Scientist: A lysine on one of the target's loops meets both a glutamate and an aspartate of the binder. The target is a TNase-like domain-containing protein from Gammaproteobacteria, possibly just one domain of it, and the binder is a 93-residue minibinder.

Target: MKKLLLIPLLFLSAHTQADYYAKVTYVYDGDTISVTKPNNAKYRVRLVNIDAPEVSHKEKAAPAQPYSAQAKQYLMSMVMNQNVLIKEHGTDNYGRFLGEVYLNKLNVNKAMVASGYAWAYRYKLADQEYLQLENNARTKKIGLWKSPNPINPYEWRKNY

Starting binder: EKKEDDDEEEEEEEDEEFNKDAAKFRKLLQKIQKKIVKRMKKGGFSEDTIDIFVLIFQVAVSDFFMEKYKKNGKKNKKKLFKKINKELEKLLK

Co-folded model of the target and the binder:
Amino acid sequence: MKKLLLIPLLFLSAHTQADYYAKVTYVYDGDTISVTKPNNAKYRVRLVNIDAPEVSHKEKAAPAQPYSAQAKQYLMSMVMNQNVLIKEHGTDNYGRFLGEVYLNKLNVNKAMVASGYAWAYRYKLADQEYLQLENNARTKKIGLWKSPNPINPYEWRKNY
Amino acid sequence: EKKEDDDEEEEEEEDEEFNKDAAKFRKLLQKIQKKIVKRMKKGGFSEDTIDIFVLIFQVAVSDFFMEKYKKNGKKNKKKLFKKINKELEKLLK
């Protein structure tokens, strides 16, 4: 096993007023999940600040991006059927809730980037640690960064 | 159209098997992580330092799991988990 990665950590923001606990009941891809609250309310949550390789989309005849299955599986390995803390950051233009997902002390969004299974999403990004985690994964060629020519999911979506 | 349903069913079966194996890994990881975090708290490490450790620990151990699972997990799950447990227990010593 290789040595543990050393990652500088910037100060993390405190929680939001909309934080809640819920069980992860489905993982759609490397950055989108469904959660079910104790009252059986169901929400689709987009992991904020990250962008995972795209899964296939039948309606668009869009192929899966390389590493999309591995990103989905990695997220599943952390959160599937677990009670997580959702720190909400609003909604996107499609009505999904944007959130940072915590499993105990682990920031799952950051783990996806640090492990090389998602890109930091740079548009309006306030928490610069996401960029530092991506840069470290790139330098150490972790996960998807083992590929010689990784394609940003944002650029991938433009073709489909 | 009928092919589409068969492909989804096969993918769901693979996901369910992976989820079961990943749950075993997650329990082992969390057990070891809790012990290390407890030692770090007694040693006076800050919450920020512990948060960094948890992230680094998750990345390193999960990368090992995903790599070994891809190569060996489907055929030799018992051997895989014995190896993972052995390596993780070394970190406690």
């Amino acid at each position: 096993m290789k040595k543990l990665l050393l990652i500088p950590l910037l100060f993390l923001s405190a929680h939001t007023q909309a934080d809640y606990y819920a069980k992860v009941t489905y993982v759609y891809d490397g950055d989108t999940i469904s959660v079910t609250k104790p009252n059986n309310a169901k929400y689709r949550v987009r992991l904020v600040n990250i962008d995972a390789p795209e899964v296939s989309h039948k309606e668009k005849a869009a192929p899966a991006q390389p590493y999309s299955a591995q990103a989905k599986q990695y997220l599943m390995s952390m959160v599937m059927n677990q009670n997580v803390l959702i720190k909400e950051h609003g909604t996107d233009n499609y009505g999904r809730f944007l959130g940072e997902v915590y499993l105990n002390k682990l920031n799952v969004n950051k783990a996806m980037v640090a492990s090389g299974y998602a890109w930091a999403y740079r548009y309006k990004l306030a928490d610069q640690e996401y960029l530092q985690l991506e840069n470290n994964a790139r330098t150490k060629k972790i996960g998807l960064w083992k590929s010689p020519n990784p394609i940003n999911p944002y650029e991938w979506r433009k073709n489909y | 159209e009928k092919k589409e349903d068969d492909d989804e069913e096969e993918e769901e079966e693979e996901d369910e098997e992976f989820n079961k194996d990943a749950a075993k890994f997650r329990k082992l990881l969390q057990k070891i992580q809790k012990k290390i975090v407890k030692r770090m708290k007694k040693g006076g490490f800050s919450e920020d330092t512990i948060d960094i450790f948890v992230l680094i620990f998750q990345v390193a151990v999960s990368d090992f799991f995903m790599e070994k699972y891809k190569k060996n997990g489907k055929k030799n799950k018992k051997k895989l988990f014995k190896k993972i447990n052995k390596e993780l227990e070394k970190l406690l010593k």

How do they fit together?

Colleague: The structures and binding outcomes here all come from prediction, and none is measured. That lysine is the target's K105. The binder's first helix lies along the target's stretch from K72 to Q82, while its second reaches Y74, M78 and the region from K105 to S115. Each mutant is compared with the parent, the best binder so far.

Scientist: What does V59L do to the binder?

Colleague: V59, in the second helix, rests against the target's A114 and S115. Leucine is predicted to impair binding. The mutant has no reliable placement, perhaps because a longer side chain crowds this close approach to a target helix.

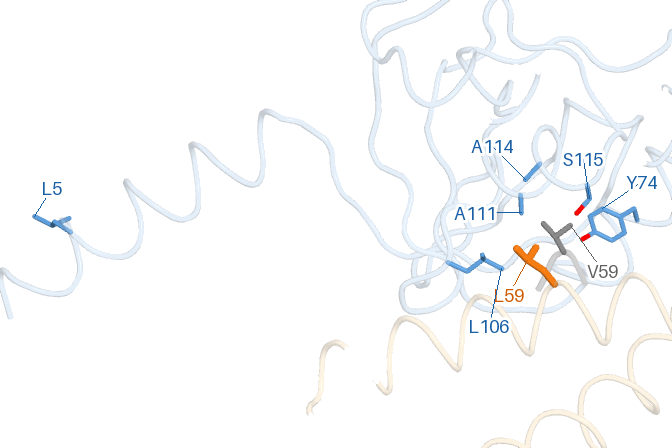
V59L near the target's A111, A114 and S115, with the old side chain gray, the new one orange and target residues blue. The close-ups each come from a single predicted structure, whose polar contacts are dashed; the text goes by what most predictions agree on, which may be fewer bonds.

Scientist: And N19L with R26N, in the first helix?

Colleague: N19 touches the target's M80, while R26 hydrogen-bonds to the backbone of its S77 and leans on Q82. Predicted binding is essentially unchanged, so the parent stays. The pose shifts: L19 meets the target's M76 and M80, N26 bonds to its M78 backbone, and the binder's Q30 reaches L103 and N104. Gains and losses may cancel.

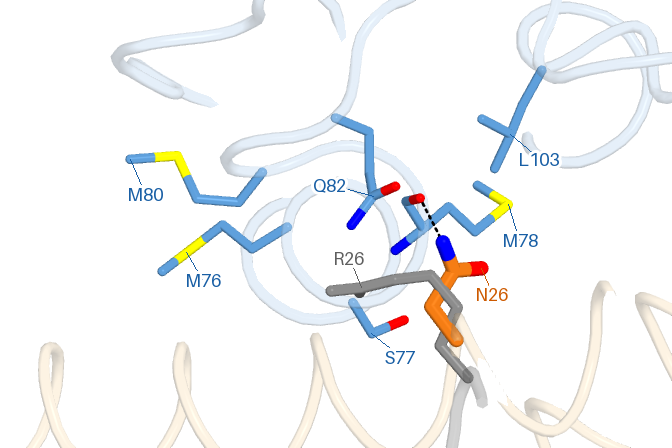
R26N beside the target's S77, M78 and Q82.

Scientist: What about E8K with F18I?

Colleague: E8 is a loop residue without a lasting contact, and F18, in the first helix, lies on the target's Q73 and S77. Together the edits are predicted to impair binding severely. No dependable complex emerges. Isoleucine may be a poor substitute for a flat ring, but the charge reversal could also contribute.

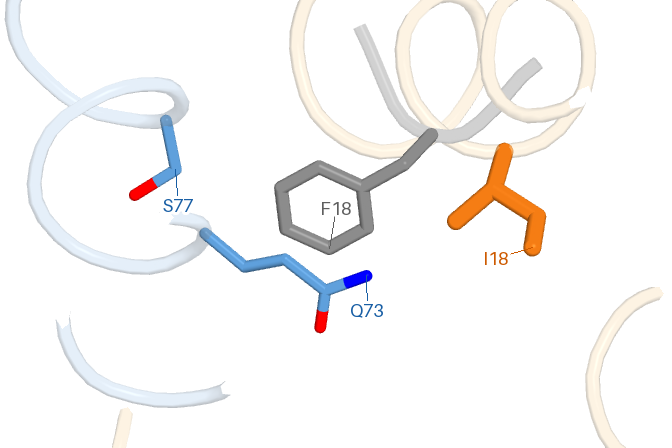
F18I, overlaid on the parent's pose, with the target's Q73 and S77.

Scientist: How do D51E and D63T fare, in the second helix?

Colleague: D51 forms a salt bridge with the target's K105, and D63 has no regular partner. This pair is predicted to improve binding, and the mutant becomes the parent. E51 only grazes K105, as T63 does the target's Y74 and S115. In a shifted pose, the binder's Q30 bonds to Q82 and its E67 pairs with K146, although its N19 leaves M80 and its K41 nears the like-charged K105. Removing a charge beside the target's surface may help, but neither edit can be credited alone.

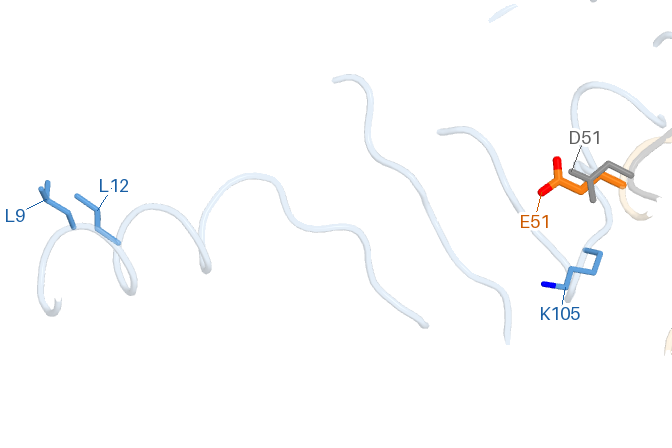
D51E with the target's K105, L9 and L12.

Scientist: What happens with R26Y and Q30D?

Colleague: R26 now bonds to the backbone of the target's M76, S77 and M80 and lies against M78 and Q82, while Q30 has its bond to Q82. The prediction is that binding is greatly impaired. The binder's position becomes uncertain. Tyrosine cannot reproduce arginine's spread of hydrogen-bond donors, and aspartate is shorter than glutamine, so either could be responsible.

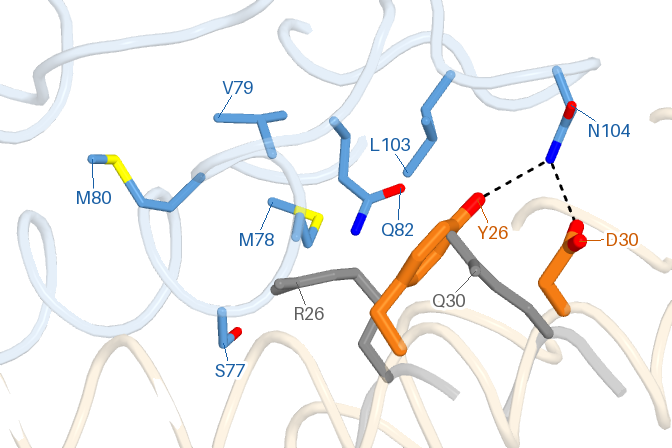
R26Y and Q30D near the target's S77, M80 and Q82.

Scientist: Suppose we take F18Y with E67W?

Colleague: F18 covers the target's Q73, M76 and S77, and E67, in the second helix, pairs with its K146. These edits are predicted to impair binding sharply. Y18 keeps the packing and adds a bond to the Q73 backbone, but W67 merely brushes K146, and the binder's Q30 loses Q82. These modest changes don't readily explain so large a drop.

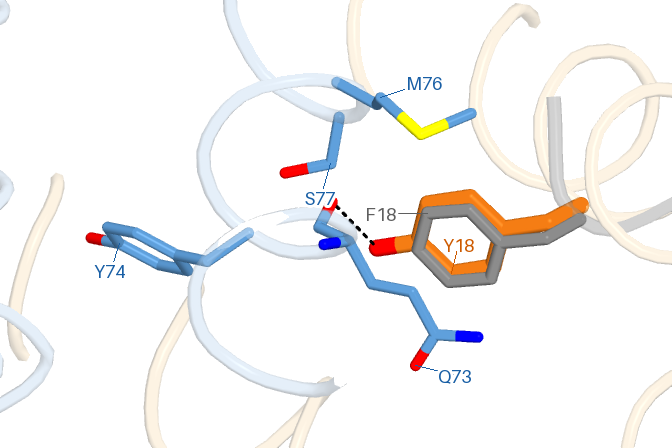
F18Y against the target's Q73, M76 and S77.

Scientist: And V59Y?

Colleague: The valine still sits on the target's A114 and S115. Tyrosine is predicted to impair binding heavily, leaving no trustworthy pose. Taken with leucine, this suggests a space too tight for larger side chains.

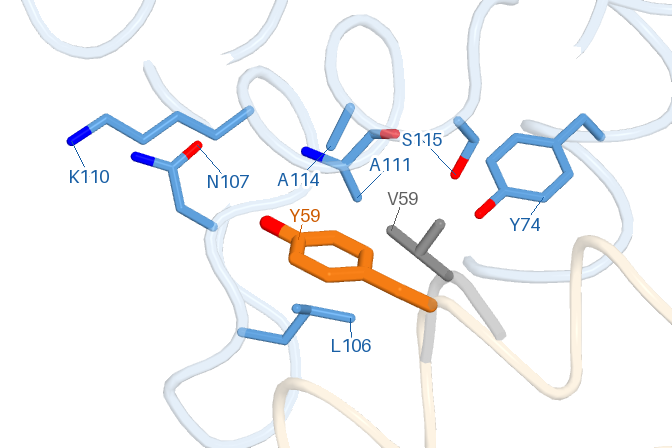
V59Y among the target's Y74, A111, A114 and S115.

Scientist: What about its neighbor, with Q58Y?

Colleague: Q58 lies against the target's M78 and L106. Here tyrosine is predicted to improve binding, and it joins the parent. It keeps those partners, and a broad ring probably covers their nonpolar side chains better than an amide does. The binder's V59 also gains the target's A111, its S62 hydrogen-bonds to Y74 and its T63 settles against that ring, though its Q30 lets go of Q82.

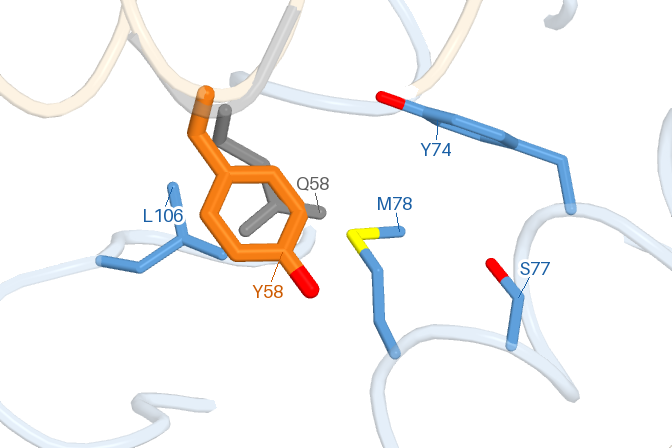
Q58Y beside the target's M78 and L106.

Scientist: How does F18S with R26P turn out?

Colleague: F18 rests on the target's Q73, M76 and S77, while R26 bonds to its S77 and M80 backbone and touches M78 and Q82. Binding is predicted to be impaired. S18 has no steady partner, and P26 hardly reaches S77. As the pose moves, the binder's D15, A22 and M66 lose packing, although its Q33 finds the target's L103 backbone. Both edits shorten contacting side chains, and proline may also distort the helix.

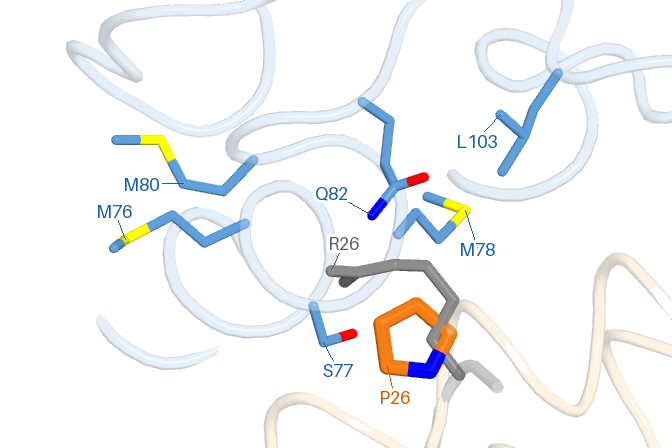
R26P near the target's S77, M78, M80 and Q82.

Scientist: What does E4P do?

Colleague: E4, in a loop near the binder's start, just skims the target's K58. Predicted binding stays about level, and the edit isn't kept. P4 makes no lasting contact, and the binder's T63 slips off the target's Y74. Apparently neither contact matters much.

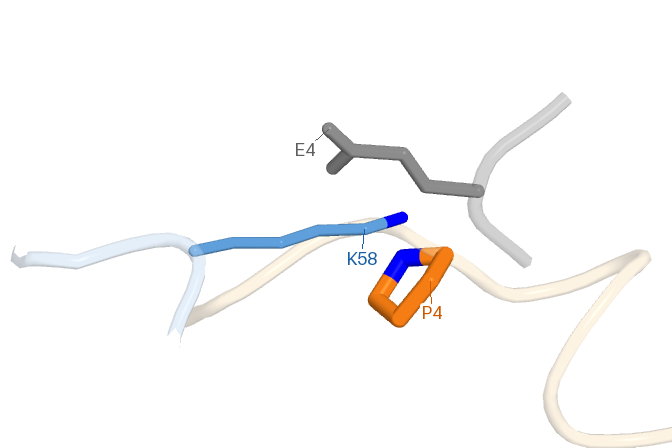
E4P with the target's K58.

Scientist: And F18V by itself?

Colleague: It replaces the ring lying across the target's Q73, M76 and S77, and is predicted to impair binding. Valine holds no steady contact, while the binder's D15 loses the target's M76 and its T63 loses Y74. With this edit isolated, it seems that a small hydrophobic side chain lacks the reach to cover that helix.

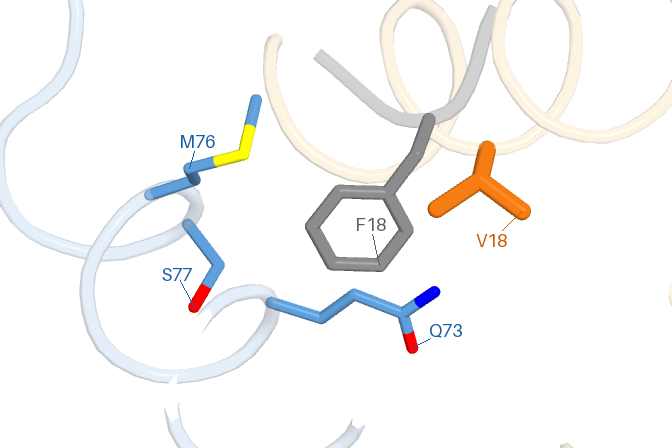
F18V opposite the target's Q73, M76 and S77.

Scientist: What comes of E51Y with Y58R?

Colleague: E51 is only lightly in touch with the target's K105, and Y58 covers its M78 and L106. The combination is predicted to impair binding drastically. No convincing arrangement remains. Arginine would put a charge on a nonpolar patch, and tyrosine removes an acid near a lysine, but their effects can't be separated.

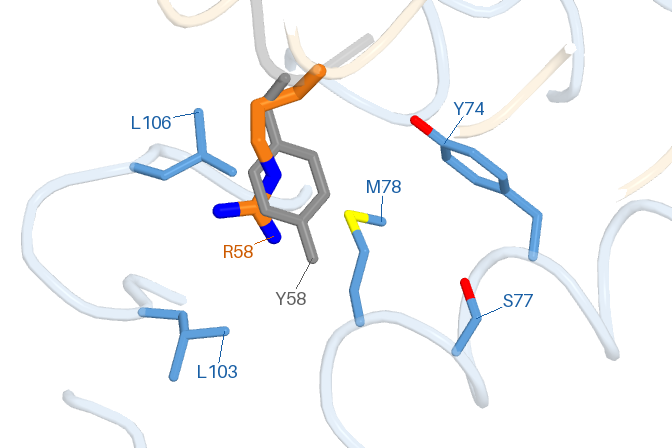
Y58R near the target's M78 and L106.

Scientist: What about Q33E?

Colleague: Q33, in the first helix, has no consistent contact in the parent. Glutamate is predicted to improve binding, so it is carried forward. E33 hydrogen-bonds to the backbone of the target's K105, and its negative charge probably suits that lysine's surroundings. The binder's R26 trades its backbone bond at S77 for one at M76 and packs against S77 and M80, while its A22 and T63 lose packing.

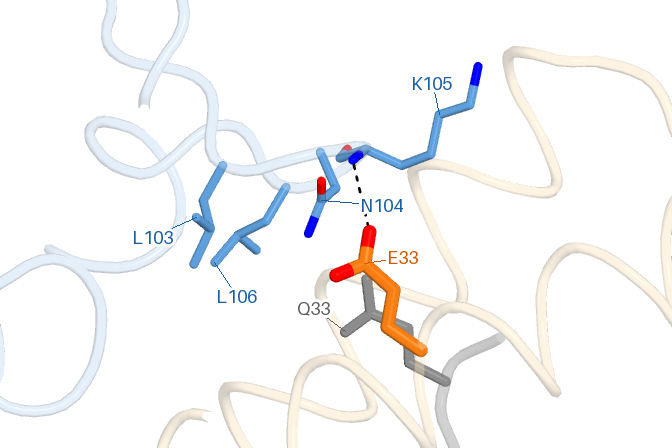
Q33E beside the target's loop from L103 to L106.

Scientist: And E1M?

Colleague: E1, at the binder's tip, has no regular contact with the target. The edit makes no appreciable difference to predicted binding, and the parent stands. M1 finds no partner either. The binder's E67 loses its salt bridge to the target's K146, apparently at little cost.

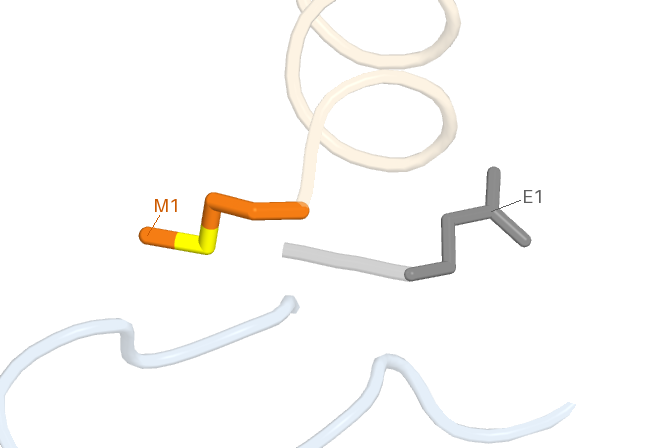
E1M, with the parent laid onto the mutant's pose and no target residue close enough to draw.

Scientist: What if that position changes directly, with E67R?

Colleague: That replaces the acid paired with the target's K146, and predicted binding remains much the same. The parent is retained. R67 puts like charges close together, so this bridge looks dispensable, perhaps because flexible side chains can accommodate either arrangement.

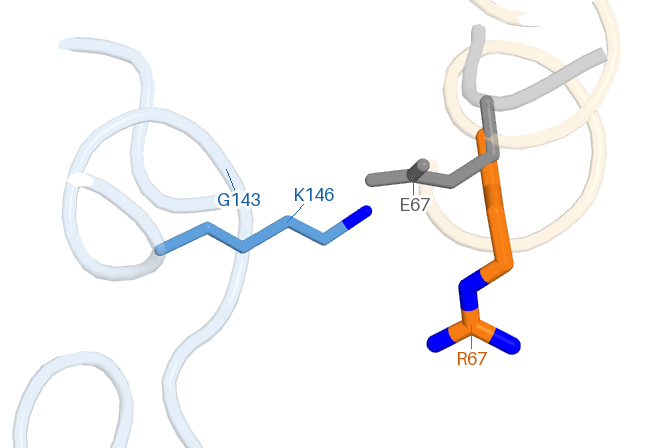
E67R near the target's G143 and K146.

Scientist: And R26N on its own?

Colleague: R26 bonds to the target's M76 backbone and spreads over S77, M78, M80 and Q82. Asparagine is predicted to impair binding. It bonds to the S77 and M78 backbone, and the binder's A22 regains S77, but the arginine's broad packing is gone, which may explain the loss. The earlier neutral result included N19L and had a different parent, so it doesn't show that the two residues are interchangeable.

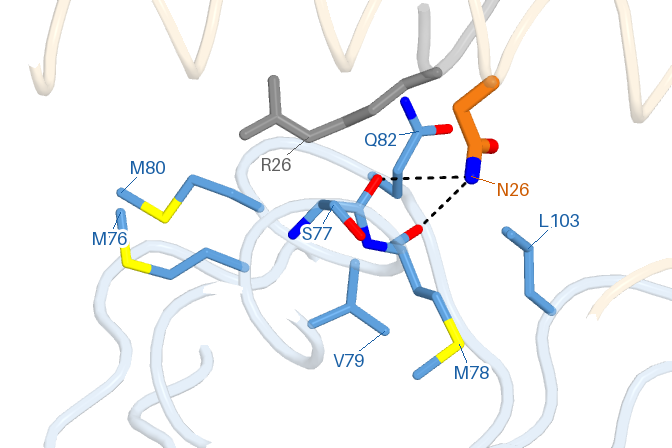
R26N with the target's M76, S77, M78, M80 and Q82.

Scientist: Which design is best overall?

Colleague: The one carrying Q33E, D51E, Q58Y and D63T. Its predicted binding is greatly improved over the start, and its interface is modelled with confidence.

Final binder: EKKEDDDEEEEEEEDEEFNKDAAKFRKLLQKIEKKIVKRMKKGGFSEDTIEIFVLIFYVAVSTFFMEKYKKNGKKNKKKLFKKINKELEKLLK

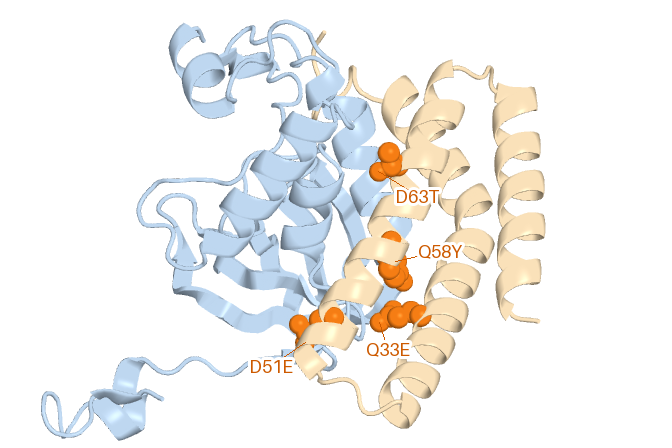
The final complex, with the target pale blue, the binder pale orange and the side chains that differ from the start as orange spheres.

Scientist: So what does this target want from a binder?

Colleague: On the binder's first helix, the predictions favor phenylalanine at 18 across the target's Q73, M76 and S77, and a long arginine at 26 for both backbone bonding and packing. They also favor an acid at 33, by the target's K105 loop. On the second helix, they favor an aromatic ring at 58 over the target's M78 and L106, and a compact valine at 59 against its A114 and S115. E51 and T63 are supported only as a pair. The binder's L55 and M66 add nonpolar packing, and its D15 and E47 form salt bridges, though none is tested by an edit.

Binder positions 1 and 4 look tolerant, as does the charge at 67. The predictions argue against enlarging 59 or shortening 18 or 26 and, less directly, against proline in the first helix or a positive charge at 58.